Changing the interface of a minibinder against PilO

The binder covers a surface of PilO made from the target's N-terminal helix, a second helix further along the chain, and neighboring strands and loops. The target is the pilus assembly protein PilO from a Phycisphaerales bacterium, possibly just one domain of it, and the binder is a 74-residue minibinder with three helices. All structures and binding effects here come from computed models of the complex, not from measurements.

Target sequence: MKKQREQVQQYVTQLEKQLPSKAEMAALLSDINQAGLGRSLQFEVFRPGAMVTKEYYAELPITLKVTGRYHDIGAFASDIAFLSRIVTLNNLSIAPGSKDTDVLSMDATARTFRYLDADEVKAQRDAAKRKK

Starting binder sequence: GGSEEELKKALEYEKEYEKAIAEAKKIVEKRGGKKEDPKEDAIEILIEVLKEFPNLSEKQAMYLFLEILAIIQQ

Predicted complex (target, then binder):
Amino acid sequence: MKKQREQVQQYVTQLEKQLPSKAEMAALLSDINQAGLGRSLQFEVFRPGAMVTKEYYAELPITLKVTGRYHDIGAFASDIAFLSRIVTLNNLSIAPGSKDTDVLSMDATARTFRYLDADEVKAQRDAAKRKK
Amino acid sequence: GGSEEELKKALEYEKEYEKAIAEAKKIVEKRGGKKEDPKEDAIEILIEVLKEFPNLSEKQAMYLFLEILAIIQQ
């Protein structure tokens, strides 16, 4: 219990160091895009969704659809898993591409998180007070 | 190759993480959650989930903490 608690607290500390600021989010989105291009994938969809905010953190889901060879899709998924940023791929679905039997399509949601800045934290708290 | 194994691992990685989220939701429902210190509550719940899912990566544990925090504050 006590040793596991210290380990978990270290994970939280690491998380807090790895979370991008609002200003760093564009670089993160660029990193995801570059990983796909570096693997010769074509992005059919790359659409950041609505930000979901909580008290101190926000989640940004990104809808992805890429096409390319199976090898390149696998390498891309691995690249995302090993980024030094807080990004994960969820809801992976792989299917044949519409135009070529050697080309596959992968649908996924990339999920990333960022800090709220001080103004956003205040706005989030003010909104929560009005609703509750 | 490696790419086929890499994709299979990514799919397994997602599946394991989804199971851990489901377990965290069950724990929050059973505990009732204490709203006074949600960060501390999330840490305690994460400790419990990691006992069930000891093979989660460090990165997955970080994501799970954020998910638990969101669940508590719903």
């Amino acid at each position: 219990m006590k040793k596991q608690r210290e380990q978990v607290q270290q994970y939280v500390t690491q998380l807090e160091k790895q979370l991008p600021s609002k200003a760093e989010m564009a670089a993160l989105l660029s990193d995801i895009n570059q990983a796909g291009l570096g693997r010769s994938l074509q992005f059919e969809v790359f659409r950041p969704g609505a930000m979901v905010t909580k008290e101190y953190y926000a989640e940004l889901p990104i809808t992805l659809k890429v096409t390319g060879r199976y090898h390149d899709i696998g390498a891309f998924a691995s690249d995302i898993a090993f980024l030094s940023r807080i990004v994960t791929l969820n809801n992976l679905s792989i299917a044949p591409g519409s135009k070529d039997t050697d080309v596959l399509s992968m649908d996924a949601t990339a999920r990333t998180f960022r800090y709220l800045d001080a103004d956003e934290v205040k706005a989030q708290r003010d909104a929560a007070k009005r609703k509750k | 190759g490696g790419s086929e194994e890499e994709l299979k691992k990514a799919l397994e990685y997602e599946k394991e993480y989804e199971k851990a989220i489901a377990e965290a939701k069950k724990i929050v429902e059973k505990r009732g959650g204490k709203k006074e210190d949600p960060k501390e509550d999330a840490i305690e719940i994460l400790i419990e989930v990691l006992k069930e899912f000891p093979n989660l990566s460090e990165k997955q544990a970080m994501y799970l903490f954020l998910e638990i925090l969101a669940i508590i504050q719903q």

In the starting model, the binder's first helix lies against target Tyr70, His71, Ser78 and Leu92. Its second helix follows the target's N-terminal helix, and its third runs from target Tyr11 and Leu15 across to Tyr57, Ile86 and Phe113. Every change is to the binder, and each trial is compared with the best design so far, which I call the template.

Trial 1 is Lys59→Arg + Met62→Arg. With these in place, the binder is predicted to bind the target less well. In the template, Lys59 hydrogen bonds to the backbone of target Ala81, Leu83 and Arg85, while Met62 rests against target Tyr11, Gln14 and Leu15. The variant has no reliable docked model, so its contacts are unknown. Arginine's broad, flat tip may fit poorly among backbone oxygens that surround a compact lysine amine, and at position 62 it brings charge to a largely nonpolar patch. Either could be responsible.

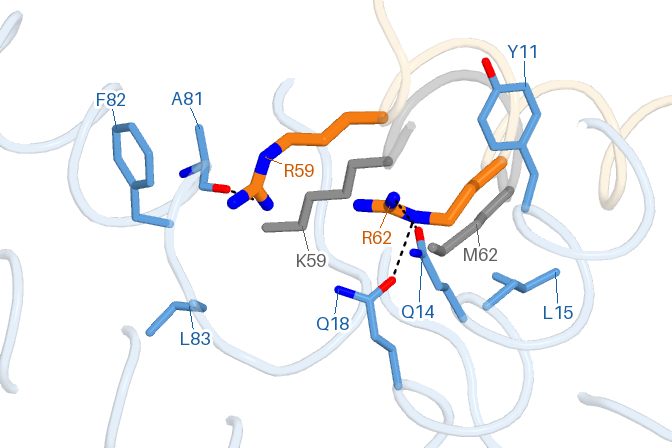
Lys59→Arg + Met62→Arg near target Tyr11, Leu15, Ala81 and Leu83, with old side chains in gray, new ones in orange and target residues in blue. Dashes in these pictures mark polar contacts in a single prediction; the text goes by what most predictions agree on, which may be fewer bonds.

In trial 2, Glu4→Asp + Tyr63→Asp is predicted to disfavor binding. Binder Glu4 lies against target Tyr70. Binder Tyr63 covers target Ile86, Val87, Thr88 and Phe113, and hydrogen bonds to the backbone of Val87 and Thr88. The new complex cannot be modelled with confidence. A short, charged aspartate seems a poor cover for that hydrophobic patch, although shortening residue 4 may contribute too.

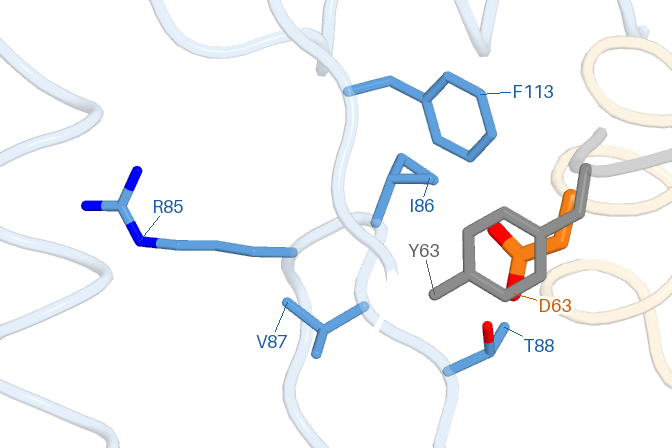
Tyr63→Asp beside target Ile86, Val87, Thr88 and Phe113.

Let's talk about trial 3, Leu11→Ile + Leu50→Pro. The pair is expected to hurt binding. In the template, binder Leu11 touches target Leu92, and binder Leu50 touches target Tyr11. The variant's placement is too uncertain to read contacts from. Proline lacks the backbone NH that a helix needs, so it could distort the second helix, and isoleucine's branching near the backbone could also alter the fit.

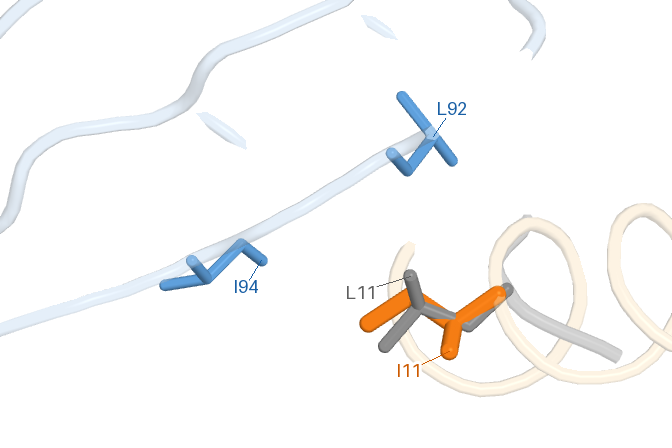
Leu11→Ile next to target Leu92 and Ile94.

Trial 4, Ile43→Leu + Tyr63→Arg, likely gives a looser binder than the template, according to the prediction. Binder Ile43 normally sits on target Val8 and Gln9, and again no dependable arrangement emerges for the variant. Arginine at 63 would put a positive charge on the Ile86 and Phe113 patch, close to the target's own Arg111. Both charged replacements at 63 came with a second change, so the case against charge there is only suggestive. The starting design is still the template.

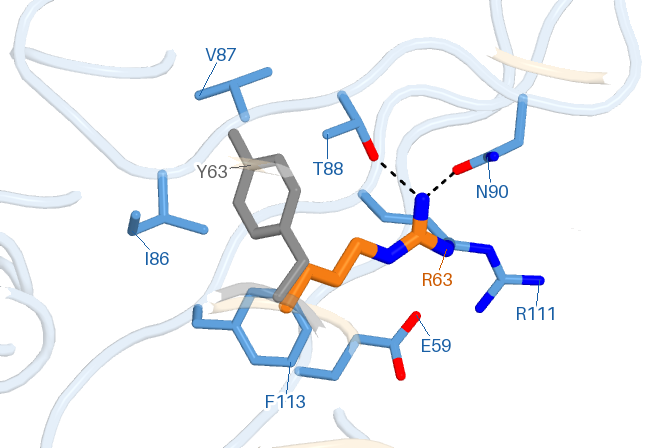
Tyr63→Arg among target Ile86, Thr88, Arg111 and Phe113.

Trial 5 is Tyr63→Met alone. With it in place, the binder is predicted to bind the target far better. Methionine keeps the contacts with target Ile86, Val87, Thr88 and Phe113 but gives up tyrosine's hydrogen bonds to the backbone. Elsewhere, binder Ala10 comes into contact with target Ala77. My inference is that this site values nonpolar fit over those hydrogen bonds: a slim, flexible side chain may settle in more easily than a rigid ring and let the first helix seat better. This design becomes the template.

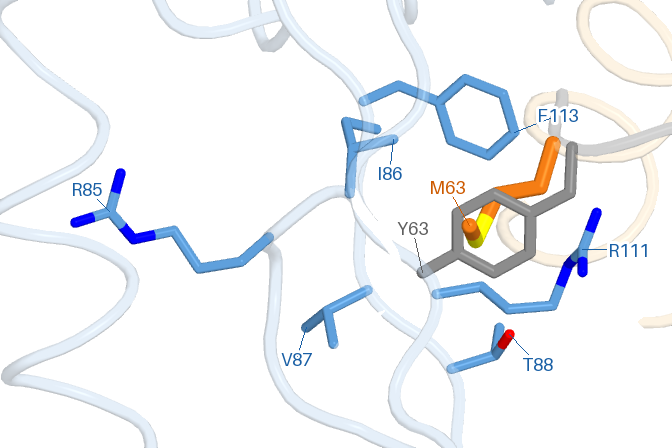
Tyr63→Met against target Ile86, Val87, Thr88 and Phe113.

In trial 6, Leu66→Phe + Gln73→Glu strongly disfavors binding in the prediction. Binder Leu66 sits among target Leu15, Tyr57 and Phe113. Binder Gln73 lies against target Lys54 and hydrogen bonds to the backbone of target Glu55. The variant yields no trustworthy complex. A ring may crowd the leucine's site, while glutamate loses the amide hydrogen bond donor and brings negative charge near Glu55. This trial cannot separate the two.

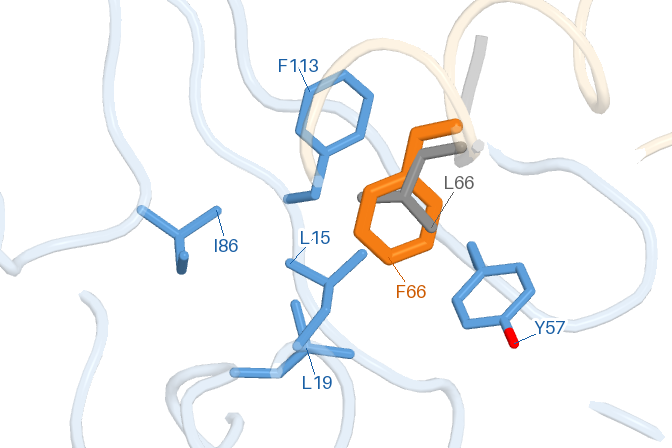
Leu66→Phe among target Leu15, Tyr57 and Phe113.

Now take trial 7, Leu66→Phe by itself. It is predicted to hurt binding badly. The leucine's contacts with target Leu15, Tyr57 and Phe113 give way to an uncertain model, so Gln73→Glu is not needed to produce a large drop. Both side chains are hydrophobic, which points to size or shape as the problem.

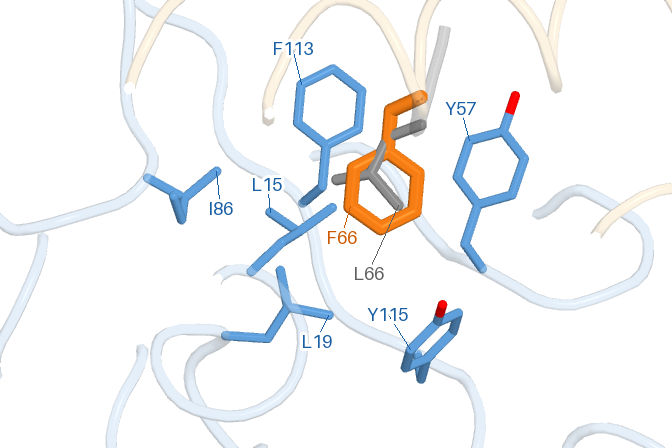
Leu66→Phe with target Leu15, Leu19, Tyr57, Ile86 and Phe113 around it.

Trial 8, Ile47→Ser, leaves the binder neither tighter nor looser by any clear predicted margin. Isoleucine rests on target Arg5 and Val8, whereas serine only grazes those two and Gln4. Binder Lys51 also loses its contact with target Gln4, but binder Ile43 picks up target Arg5 and Gln9. That neighbor may be compensating, and position 47 seems to tolerate a small polar residue. The template stays as it is.

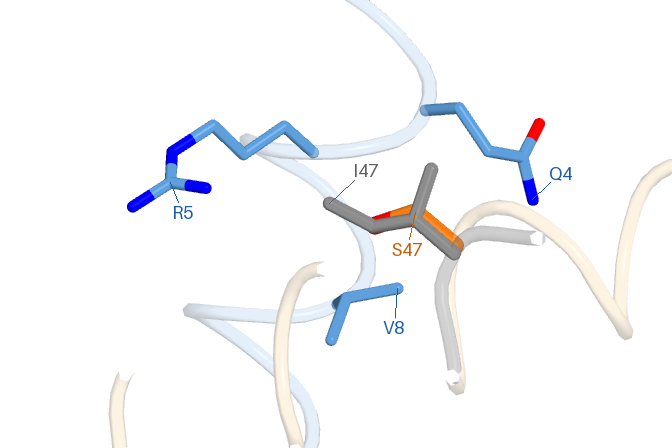
Ile47→Ser facing target Gln4, Arg5 and Val8.

Trial 9 is Leu7→Tyr + Tyr17→Asn. With these in place, the binder is expected to bind the target better. Binder Leu7 touches target Tyr70, Gly74 and Ile94, and tyrosine keeps all three while also reaching Leu92. Glycine has no side chain, so Gly74 plausibly leaves room for the ring. Binder Tyr17 only skims target Thr88 and Asn90, and asparagine skims just Thr88. Binder Lys51 loses its contact with target Gln4. The wider coverage at position 7 is the more obvious explanation, but neither change is tested alone. Both go into the template.

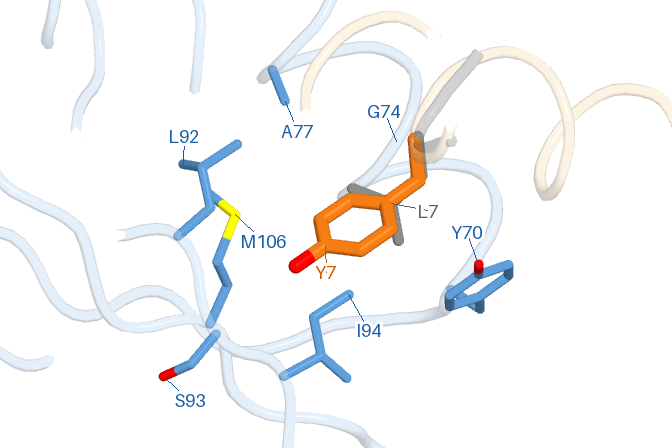
Leu7→Tyr near target Tyr70, Gly74, Leu92 and Ile94.

Trial 10 puts Leu66→Phe into this updated template, where it is predicted to disfavor binding heavily. Leucine still contacts target Leu15, Tyr57 and Phe113, and the phenylalanine version cannot be placed reliably. The changes in the first helix evidently do not make the ring acceptable on the third.

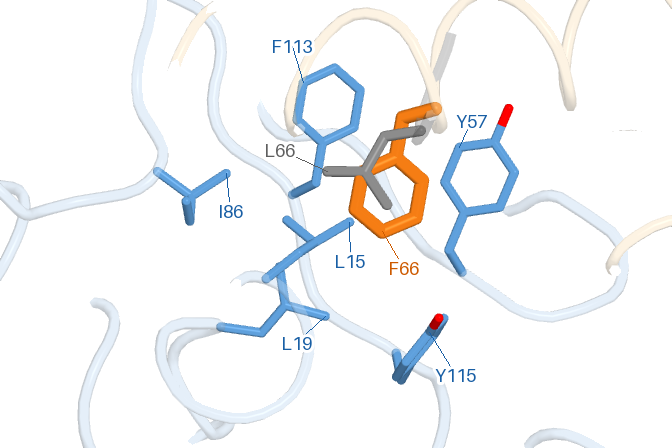
Leu66→Phe beside target Leu15, Tyr57, Phe113 and Tyr115.

Let's look at trial 11, Ser3→Pro + Glu67→Asp. The pair is predicted to help binding. Proline touches target His71 as serine did, and aspartate keeps glutamate's salt bridge with target Arg111. Binder Glu6 gains a hydrogen bond to target Ser78 and loses contact with Ala75, while binder Tyr13 loses contact with target Phe82. These small shifts do not clearly explain the gain. Proline is often comfortable at the start of a helix and may steady it, and the shorter aspartate may hold its salt bridge with less freedom to move. The credit cannot be divided, and both changes are carried forward.

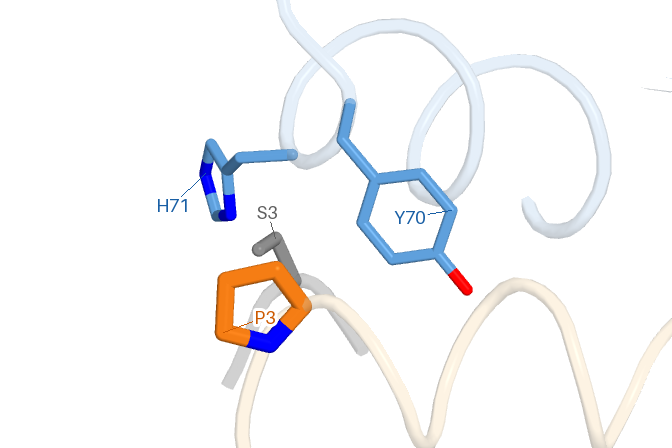
Ser3→Pro next to target Tyr70 and His71.

Trial 12, Ala61→Val, makes the binder looser than the template in the prediction. Valine touches target Tyr11 just as alanine does, but binder Leu50 loses its own contact with that ring. The extra bulk may nudge the second helix or the tyrosine out of position, and valine is also less at home in a helix than alanine.

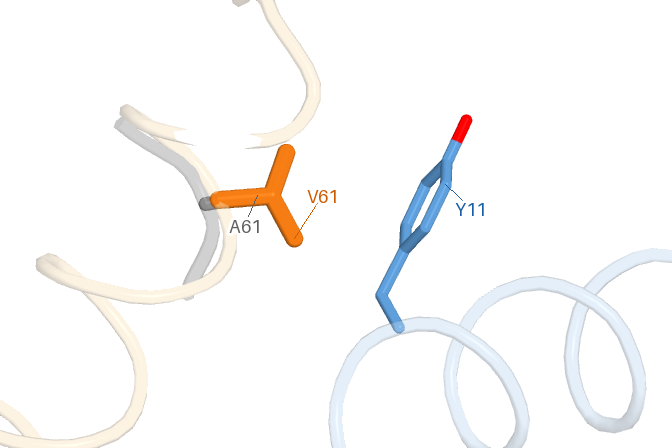
Ala61→Val against target Tyr11.

Trial 13 combines Ala61→Val + Leu66→Phe. With both in place, the binder is predicted to bind far worse. This time there are contacts to inspect. Val61 still touches target Tyr11, and Phe66 keeps target Leu15, Tyr57 and Phe113 and adds Leu19. However, the backbone hydrogen bond from binder residue 66 to target Tyr57 disappears. Binder Ile43, Leu50 and Lys59 also lose their packing against target Val8, Tyr11 and Ala81, respectively. The drop is larger than with valine alone, consistent with a ring that gains a local contact while disturbing the wider fit.

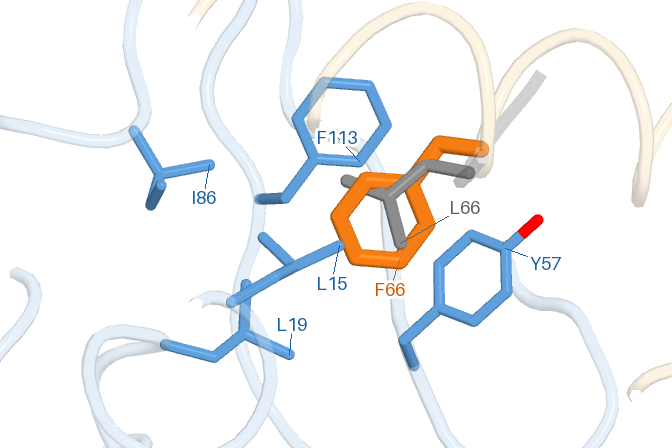
Leu66→Phe surrounded by target Leu15, Leu19, Tyr57, Ile86 and Phe113.

In trial 14, Glu6→Ala + Ala61→Val is computed to disfavor binding. Binder Glu6 lies on target Gly74 and hydrogen bonds to Ser78, while alanine hardly reaches either. Val61 stays on target Tyr11. Binder Tyr13 loses both its packing and its hydrogen bond with target Ala81, and binder Ile43 trades target Val8 for Gln9. Since valine alone is already unfavorable, the cost of removing Glu6 remains unclear.

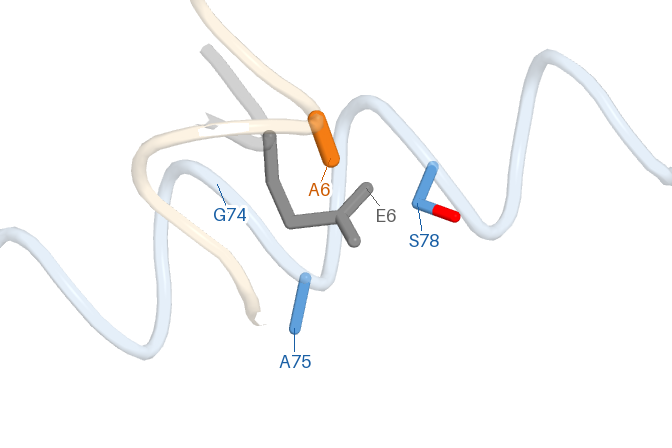
Glu6→Ala facing target Gly74, Ala75 and Ser78.

Consider trial 15, Phe65→His + Leu66→Phe. It is expected to hurt binding severely. In the template, binder Phe65 covers target Val12 and Leu15, next to Leu66 in its own hydrophobic site. No convincing complex is found for the variant. Histidine is more polar and may suit that surface poorly, but Leu66→Phe causes a large drop on its own, so this says little about position 65.

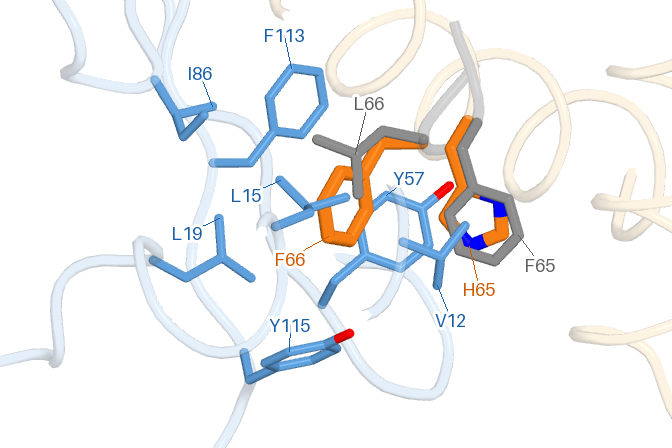
Phe65→His + Leu66→Phe near target Val12, Leu15, Tyr57 and Phe113.

Trial 16, Asp67→Tyr, gives a much looser binder than the template, going by the models. Aspartate forms a salt bridge with target Arg111, whereas tyrosine only brushes it. Binder Tyr13 regains contact with target Phe82, and binder Lys59 stops packing against target Ala81. Losing the charge pair is the simplest explanation, especially as both glutamate and aspartate make it, though the ring's bulk may add to the cost.

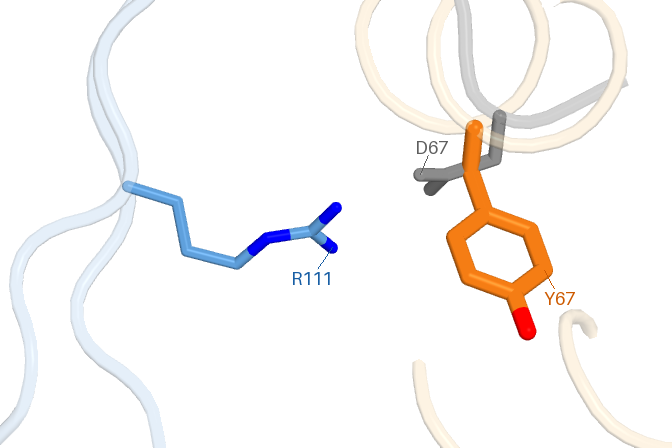
Asp67→Tyr beside target Arg111.

The best design overall is the one from trial 11, carrying Ser3→Pro + Leu7→Tyr + Tyr17→Asn + Tyr63→Met + Glu67→Asp. It is predicted to bind far better than the starting design, and its interface is modelled with confidence.

Final binder sequence: GGPEEEYKKALEYEKENEKAIAEAKKIVEKRGGKKEDPKEDAIEILIEVLKEFPNLSEKQAMMLFLDILAIIQQ

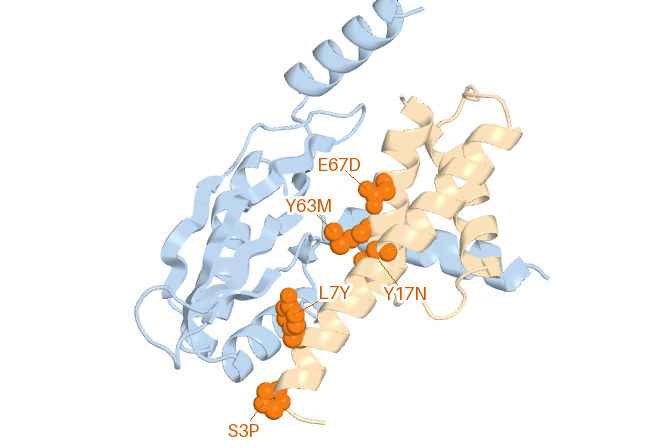
The whole final complex, with the target in pale blue, the binder in pale orange and the side chains that differ from the start as orange spheres.

So what does this target want? The clearest preferences in the predictions fall on the binder's third helix. They favor flexible, nonpolar methionine at 63 over target Ile86 and Phe113, leucine at 66 among target Leu15, Tyr57 and Phe113, an acidic residue at 67 facing target Arg111, and small alanine at 61 against target Tyr11. The best model also keeps Lys59 bonded to the target backbone, with Met62 and Phe65 on the target's N-terminal helix, though none of these is tested alone. On the first helix, tyrosine at 7 and proline at 3 each belong to a favorable pair, while position 47 on the second helix looks tolerant.

The predictions argue against phenylalanine at 66, valine at 61 and tyrosine at 67. With less certainty, they also argue against charge at 62 or 63, arginine at 59 and proline within the second helix. Overall, they favor side chains sized to each hydrophobic patch, with the salt bridge to target Arg111 preserved.